The starting design is an 83-residue helical minibinder set against a bacterial nucleotidyltransferase family protein. Its fourth helix and the tail that follows make most of the contacts, lying across a target helix, a strand and nearby loops. These binding calls come from predicted structures and computed outcomes, with nothing measured.

Target sequence: MQAVCDVLEQLACEGALKRYAIGGATAAGFHGEPLATRDIDVFVFIDPPAGSLLVSLEPLFSRLAELGFDEFDEEGLLIHGFPVQFLSASPGLETEAVESALELEWDDHRLRVMRPEHLAAIALTVGRPKDRARLVYLAELPNFDRRLFADILSRHALQARWNEWATALGLDP

Starting design: SSVADLTVDEFREQLAAELRELAAEVDSPKARALLEEVIRELEERRFESRAEIRELLEESYGKSPDKDARRIFHAYFMNIRED

Modelled complex:
């Protein structure tokens, strides 16, 4: 994991990534107890407007190949044995999550990780059983900012969906 | 850029055009052949949704032995997302 963080930070320092954030189960684990996961989801924001999805990501993949990372398995690009999935952040919620990401530091390493409140809101939009479990886990973290979460839900029209989920899961809205 | 606003046909056409540019640039004849096969599918098949286009790319990723083809198919199918 630490070696993957170093690659991401190198790409950020070089400008191959303008902005990125770790999302998904790995990000949830950084905010609480580690969760078992195989893949690392890296959400990226590509600055120039483009009519092309791949053209926006090609400089990133080309640079990774130059660094020796050009092998894909079933899950993603192998970086030091971890499958990494690069995702272009959707407009709105995911872009906000990337831009507002927390910068975590440990052992002289740095990493950008989505806030737990954004991870919860994204889990709400996806809606699979494991996303429901992730939302419950995140909402029970001591540092989960319920005021910020409510504000995020309001700005992204997710309050009604949250009311349904909170009722079904026995959570306090 | 409003990729989310494209119809399925507009998205399919743009994807096929991008893959043609990549096919012209790849050095591997195997990668080029795999890209051209997908381009042909995009041009000849009717698609009801972006999800069906994603499935084509994901299937092509899973059966492609060539690393350039796999990289390209993975990037595209991972980034075809529902509204």
């Amino acid at each position: 994991m630490q070696a993957v963080c170093d690659v991401l930070e190198q790409l950020a320092c070089e400008g191959a990534l303008k902005r990125y954030a770790i999302g998904g189960a790995t990000a949830a684990g950084f905010h609480g107890e580690p969760l078992a996961t195989r893949d690392i989801d890296v959400f990226v924001f590509i600055d120039p407007p483009a009519g092309s999805l791949l053209v926006s990501l090609e400089p990133l993949f080309s640079r990774l190949a130059e660094l020796g990372f050009d092998e894909f398995d079933e899950e993603g690009l192998l970086i030091h044995g971890f499958p990494v999935q690069f995702l272009s952040a959707s407009p709105g919620l995911e872009t906000e999550a990337v831009e507002s990401a927390l910068e975590l530091e440990w052992d002289d390493h740095r990493l950008r990780v989505m806030r737990p409140e954004h991870l919860a809101a994204i889990a709400l939009t996806v809606g699979r059983p494991k996303d429901r479990a992730r939302l419950v886990y995140l909402a029970e973290l001591p540092n989960f900012d319920r005021r910020l979460f409510a504000d995020i839900l309001s700005r992204h029209a997710l309050q009604a969906r949250w009311n349904e989920w909170a009722t079904a899961l026995g959570l306090d809205p | 850029s409003s990729v989310a606003d494209l119809t399925v046909d507009e998205f399919r056409e743009q994807l096929a055009a991008e893959l043609r540019e990549l096919a012209a640039e790849v050095d591997s004849p195997k990668a080029r052949a795999l890209l051209e096969e997908v381009i042909r599918e995009l041009e000849e098949r009717r698609f009801e949704s972006r999800a069906e286009i994603r499935e084509l790319l994901e299937e092509s990723y899973g059966k492609s032995p060539d690393k350039d083809a796999r990289r390209i198919f993975h990037a595209y199918f991972m980034n075809i997302r529902e509204d």

The binder's Arg71, His74 and Ala75 gather around the target's Phe61 and Phe72. In the tail, Met78 rests on target Gln85 and Leu87, while Asn79 and Arg81 hydrogen-bond to the backbone of target Ser88. Binder Val3, Glu18 and Tyr76 meet the target loop carrying Ser52, Leu53 and Leu54. Every mutation is made in the binder and judged against the running best, initially this design.

The first variant, Ala75→Ser, alters a fourth-helix residue that packs on target Phe61. It is predicted to be harmless. Serine keeps that contact, packs on target Leu57 and Glu58, and forms a backbone-to-backbone hydrogen bond with Leu57, but these additions bring no clear advantage.

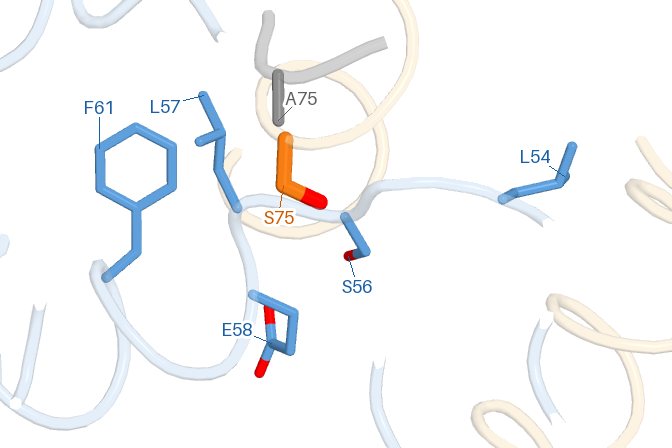
Ala75→Ser beside target Leu57, Glu58 and Phe61, with the old side chain in gray, the new one in orange and the target's residues in blue. In every panel, a dashed line is a polar contact in that particular model; only those that persist from model to model count as bonds in the text.

Phe11→Gln replaces a first-helix residue with no consistent target contact. The modelled interface holds about level. Glutamine only grazes target Leu54, while binder Tyr61 gains packing on target Asp73 and binder Ala75 a backbone bond to Leu57. In this pose, position 11 seems peripheral.

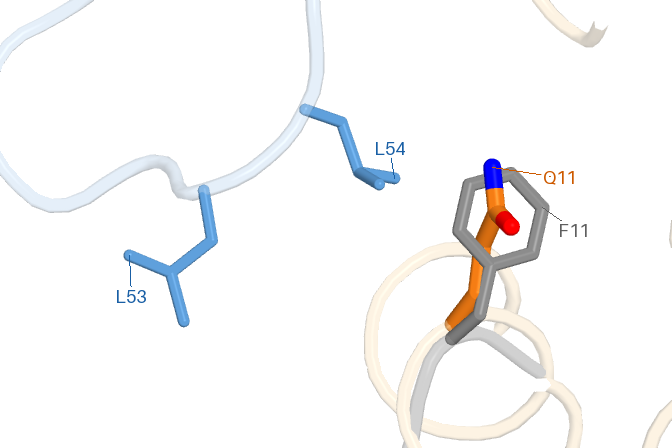
Phe11→Gln with target Leu53 and Leu54.

Arg71, in the fourth helix, forms a salt bridge with target Glu58 and packs on Phe61 and Phe72. With Arg71→Ser, the modelled interface deteriorates. No reliable pose emerges, plausibly because serine has neither the charge to pair with glutamate nor the length to lie along the rings.

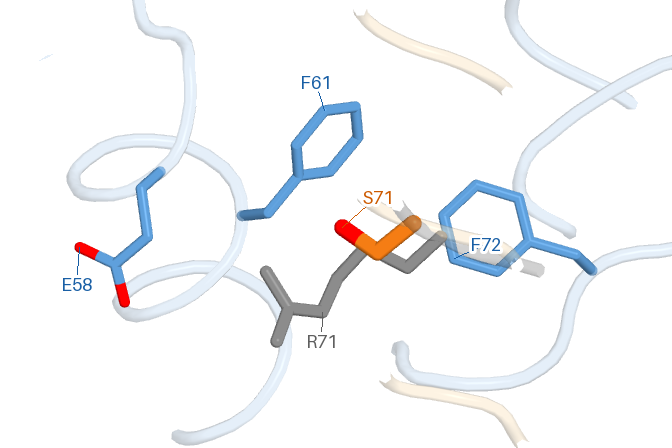
Arg71→Ser with target Glu58, Phe61 and Phe72.

In the tail, Arg81→Lys changes a residue that bonds to the target's Ser88 backbone and Ser90 and forms a salt bridge with Glu94. The swap is predicted to be harmless. Lysine retains only the Ser88 bond, and binder Arg70 loses its bond to the target's Phe72 backbone. The Ser90 and Glu94 interactions therefore look dispensable.

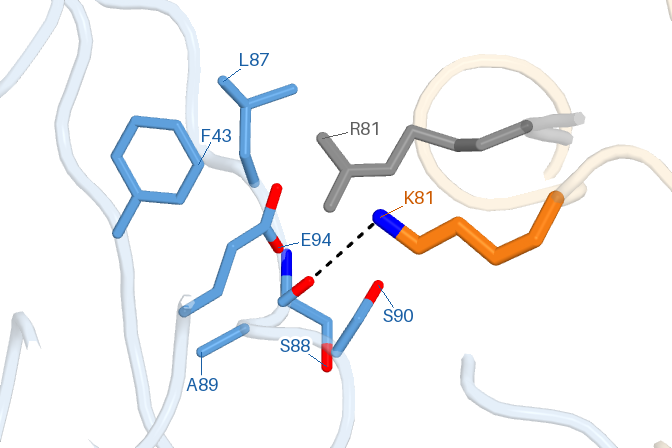
Arg81→Lys with target Ser88, Ser90 and Glu94.

Gln14→Phe falls in the first helix, where glutamine just brushes target Gly51 and Ser52. This mutation is predicted to be harmful, and the binder has no dependable placement. A large, rigid ring may crowd the loop, though the contacts cannot establish that.

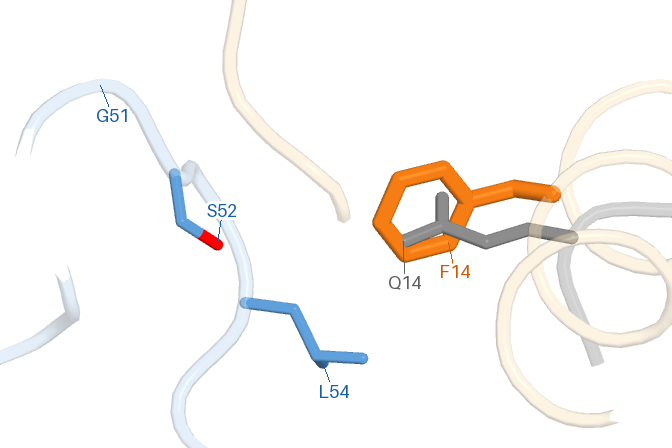
Gln14→Phe with target Gly51, Ser52 and Leu54.

Near the N terminus, Val3 packs on target Leu53. Val3→Ile leaves the modelled interface essentially unchanged. Isoleucine reaches Leu54 as well, but extra hydrophobic contact from this loop apparently adds little.

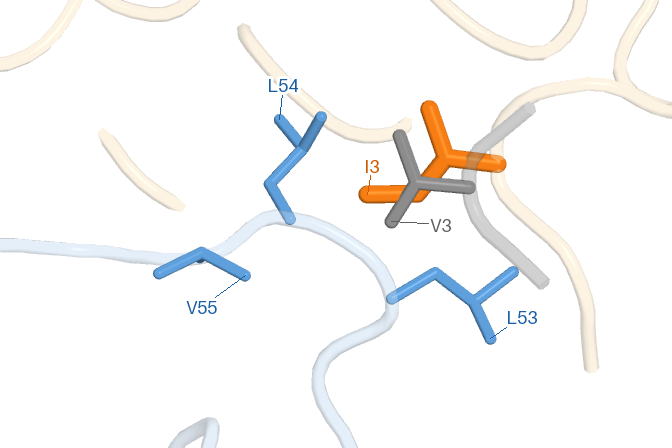
Val3→Ile with target Leu53, Leu54 and Val55.

Glu18→Asn shortens and neutralizes a first-helix side chain that hydrogen-bonds to target Ser52. The prediction is that it is harmless. Asparagine merely skims Ser52 and Leu54, and binder Tyr76 comes off Leu54, so neither lost contact appears essential in this pose.

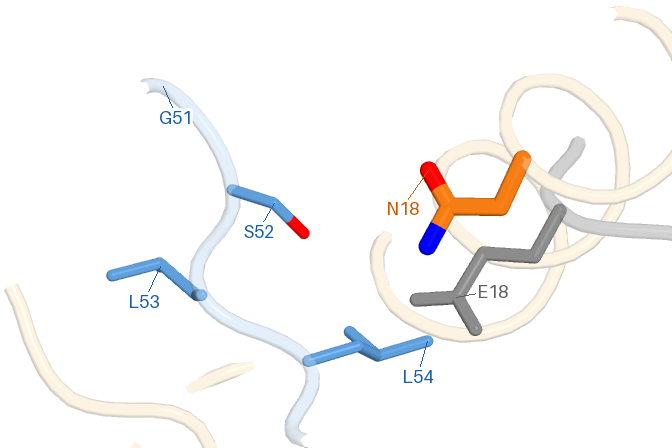
Glu18→Asn with target Ser52, Leu53 and Leu54.

Gln14→Ile returns to the glutamine at the fringe of target Gly51 and Ser52. The modelled interface neither improves nor deteriorates appreciably. Isoleucine packs on target Leu53 and Leu54, suitable partners for an aliphatic group, but binder Tyr76 loses Leu54, which may offset the gain.

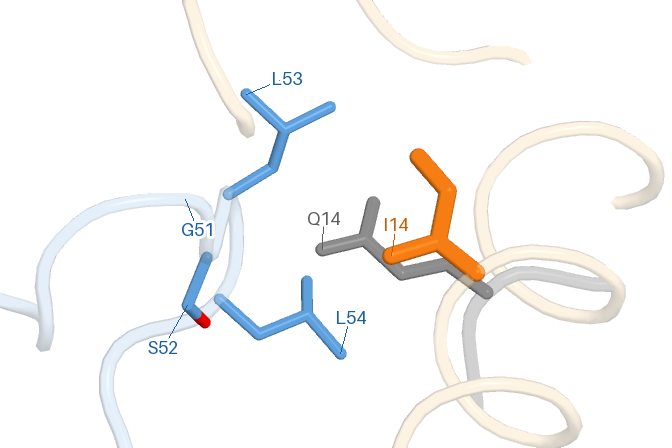
Gln14→Ile with target Gly51, Ser52, Leu53 and Leu54.

Arg81→Pro removes the tail arginine that engages target Ser88, Ser90 and Glu94. Here the modelled interface deteriorates, and the pose becomes uncertain. Since lysine was tolerated, the likely cause is proline's inability to donate a hydrogen bond to Ser88, or the constraint its ring puts on the tail.

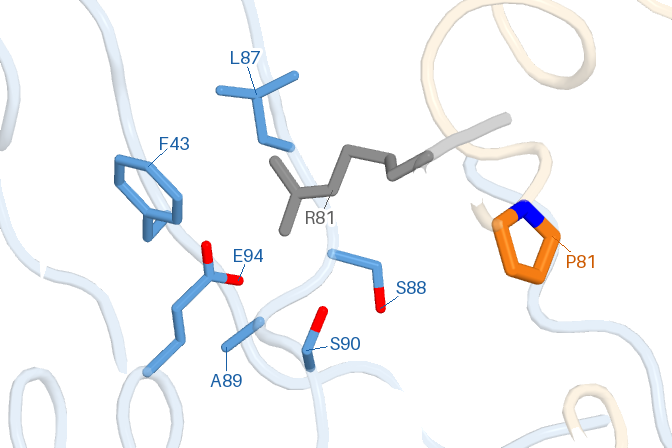
Arg81→Pro with target Ser88, Ser90 and Glu94.

Arg71→Asn puts an amide in place of the arginine spanning target Glu58, Phe61 and Phe72. It is predicted to be very harmful, with no convincing pose. Together with serine, this suggests that a short, neutral side chain cannot supply the reach and charge this site favors.

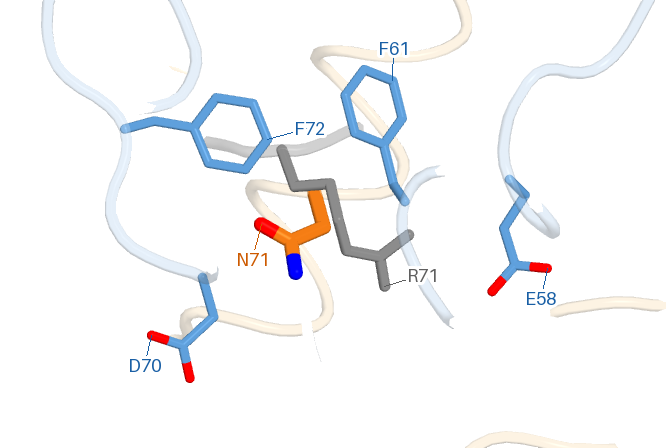
Arg71→Asn with target Glu58, Phe61, Asp70 and Phe72.

Gln14→Thr again replaces the glutamine lightly touching target Gly51 and Ser52. The variant is predicted to be harmless. Threonine packs on target Leu54, and like isoleucine it may be compact enough to fit where phenylalanine was unfavorable.

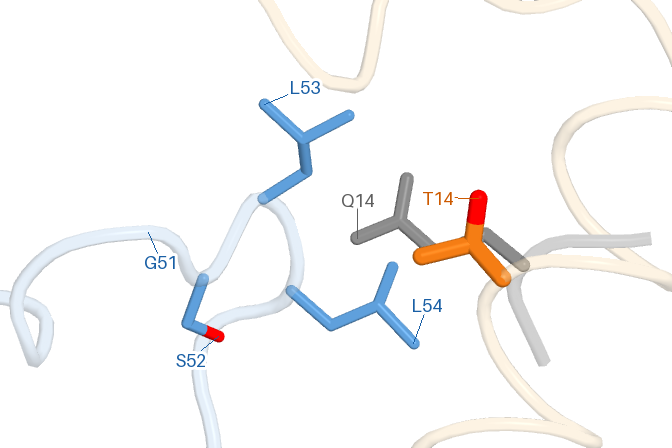
Gln14→Thr with target Gly51, Ser52, Leu53 and Leu54.

Ala75→Gln lengthens the small side chain resting on target Phe61. The modelled interface improves, and this variant becomes the running best. Glutamine packs on target Leu57 and Phe61 and hydrogen-bonds to Glu58 and the Leu57 backbone. Binder His74 also gains a bond to the target's Glu75 backbone, and binder Asn79 packs on Leu87. Serine made similar packing contacts without benefit, so the longer reach of a hydrogen-bonding amide probably makes the difference.

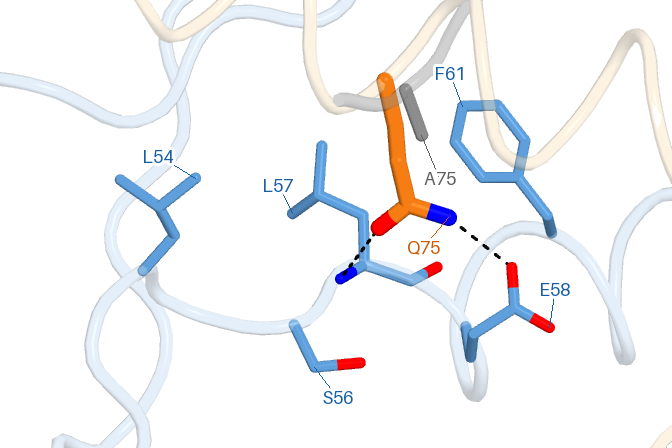
Ala75→Gln with target Leu57, Glu58 and Phe61.

With Gln75 in place, His74→Asn alters its neighbor, which packs on target Phe72 and Gly76 and bonds to the Glu75 backbone. The mutation is predicted to be very helpful, and the running best now carries both changes. Asparagine packs on target Phe61 and Phe72, and the pose shifts. Binder Gln14 bonds to the target's Gly51 backbone, binder Leu19 meets Leu54 and binder Arg70 packs on Phe72, while binder Tyr61 lets go of target Phe72, Asp73 and Glu74. The smaller side chain may let the helix settle against both rings, bringing the first helix onto the leucine loop.

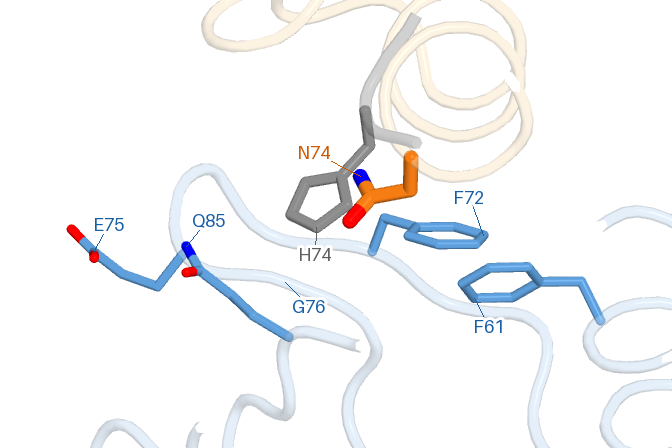
His74→Asn with target Phe61, Phe72, Glu75 and Gly76.

Gln14→Asp replaces a glutamine that now bonds to the target's Gly51 backbone and packs on Leu53. The modelled interface deteriorates sharply. Aspartate scarcely reaches Leu53, and binder Tyr76 loses contact with target Glu58. A carboxylate cannot donate a hydrogen bond and is a poor neighbor for leucine, which probably explains the cost. Isoleucine and threonine were neutral, and were tolerated before the Gly51 bond existed.

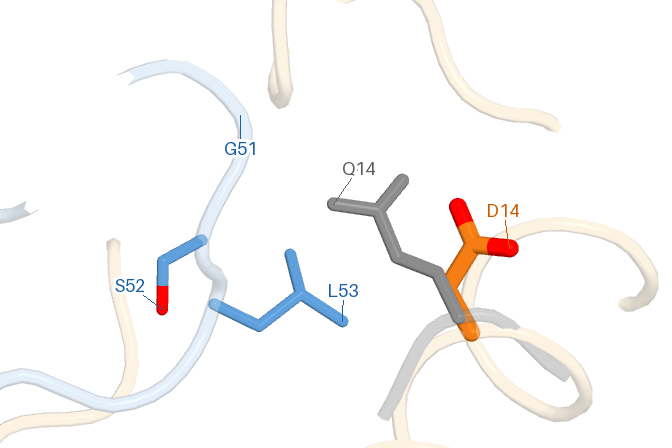
Gln14→Asp with target Gly51, Ser52 and Leu53.

Val3→Ala trims a side chain now packed on target Gly51 and Leu53. It is predicted to be harmless. Alanine keeps only a faint contact with Leu53, which, with the isoleucine result, suggests that size matters little here.

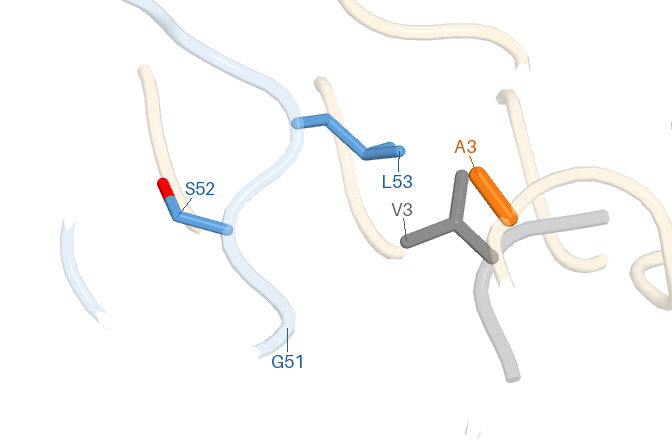
Val3→Ala with target Gly51, Ser52 and Leu53.

Phe77→Tyr adds a hydroxyl to a fourth-helix residue with no regular target contact. The change is predicted to be strongly harmful. Tyrosine makes no steady contact either, yet binder Arg70 loses its packing on target Phe72 and Asp73, and binder Asn74 leaves Phe61. The effect looks indirect: the hydroxyl may disturb the binder's own packing and displace the helix.

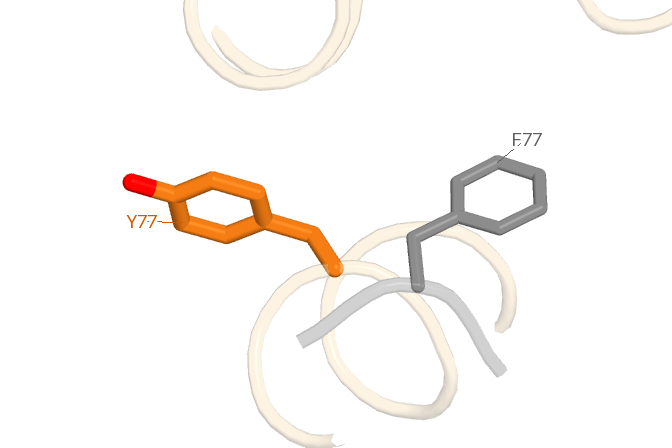
Phe77→Tyr, with no target residue close enough to be drawn.

Glu58→Arg reverses a charge in the binder's third helix, at a position without sustained target contact. The modelled interface stays much the same. Arginine also remains clear of the target, and although binder Asn79 gains packing on target Val55, the mutation is not kept.

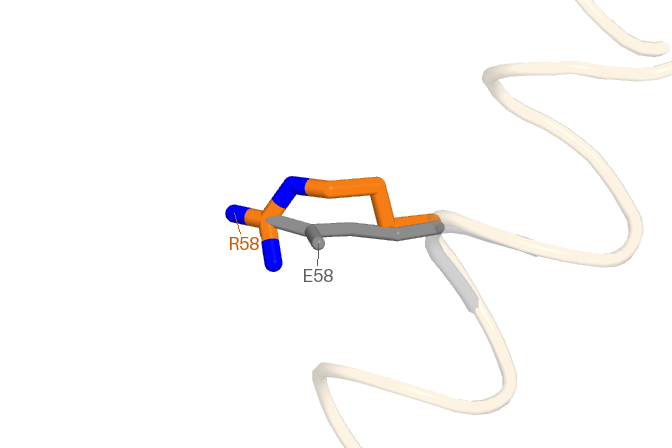
Binder Glu58→Arg, with no target residue near enough to be shown.

The overall best design carries Ala75→Gln and His74→Asn. Its modelled interface is confidently placed and greatly improved over the start.

Final design: SSVADLTVDEFREQLAAELRELAAEVDSPKARALLEEVIRELEERRFESRAEIRELLEESYGKSPDKDARRIFNQYFMNIRED

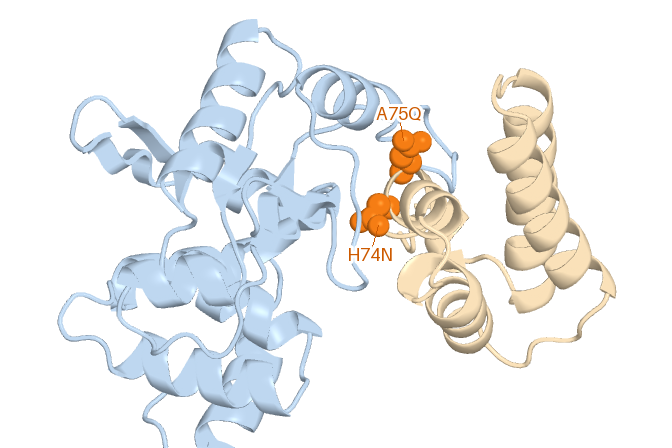
The whole final complex, with the target in pale blue, the binder in pale orange and the side chains that differ from the start as orange spheres.

Against this target, the predictions favor a helix seated on Phe61 and Phe72, with a compact asparagine at binder position 74 touching both rings and a longer glutamine at 75 reaching target Leu57, Glu58 and Phe61. Binder Arg70 and Arg71 complete this patch by packing on Phe72 and bonding to the target backbone. Short polar replacements at 71 were unfavorable, although they were tested before the pose shifted.

The target's Leu53 and Leu54 form a second patch, covered in the final model by binder Phe11, Leu15, Glu18, Leu19 and Ile80. Position 14 borders it and favors a neutral, non-aromatic side chain, with glutamine bonding to the Gly51 backbone. The tail engages the target strand through Met78 and Asn79, while Arg81, which also accepted lysine in the earlier pose, ends up bonding to the backbone of target Ser52 and Leu53.

The predictions argue against phenylalanine or aspartate at binder position 14, proline at 81, and tyrosine at 77, where phenylalanine seems to support the interface without touching the target. Binder positions 3 and 58 tolerate the changes tried, but gain nothing clear from them.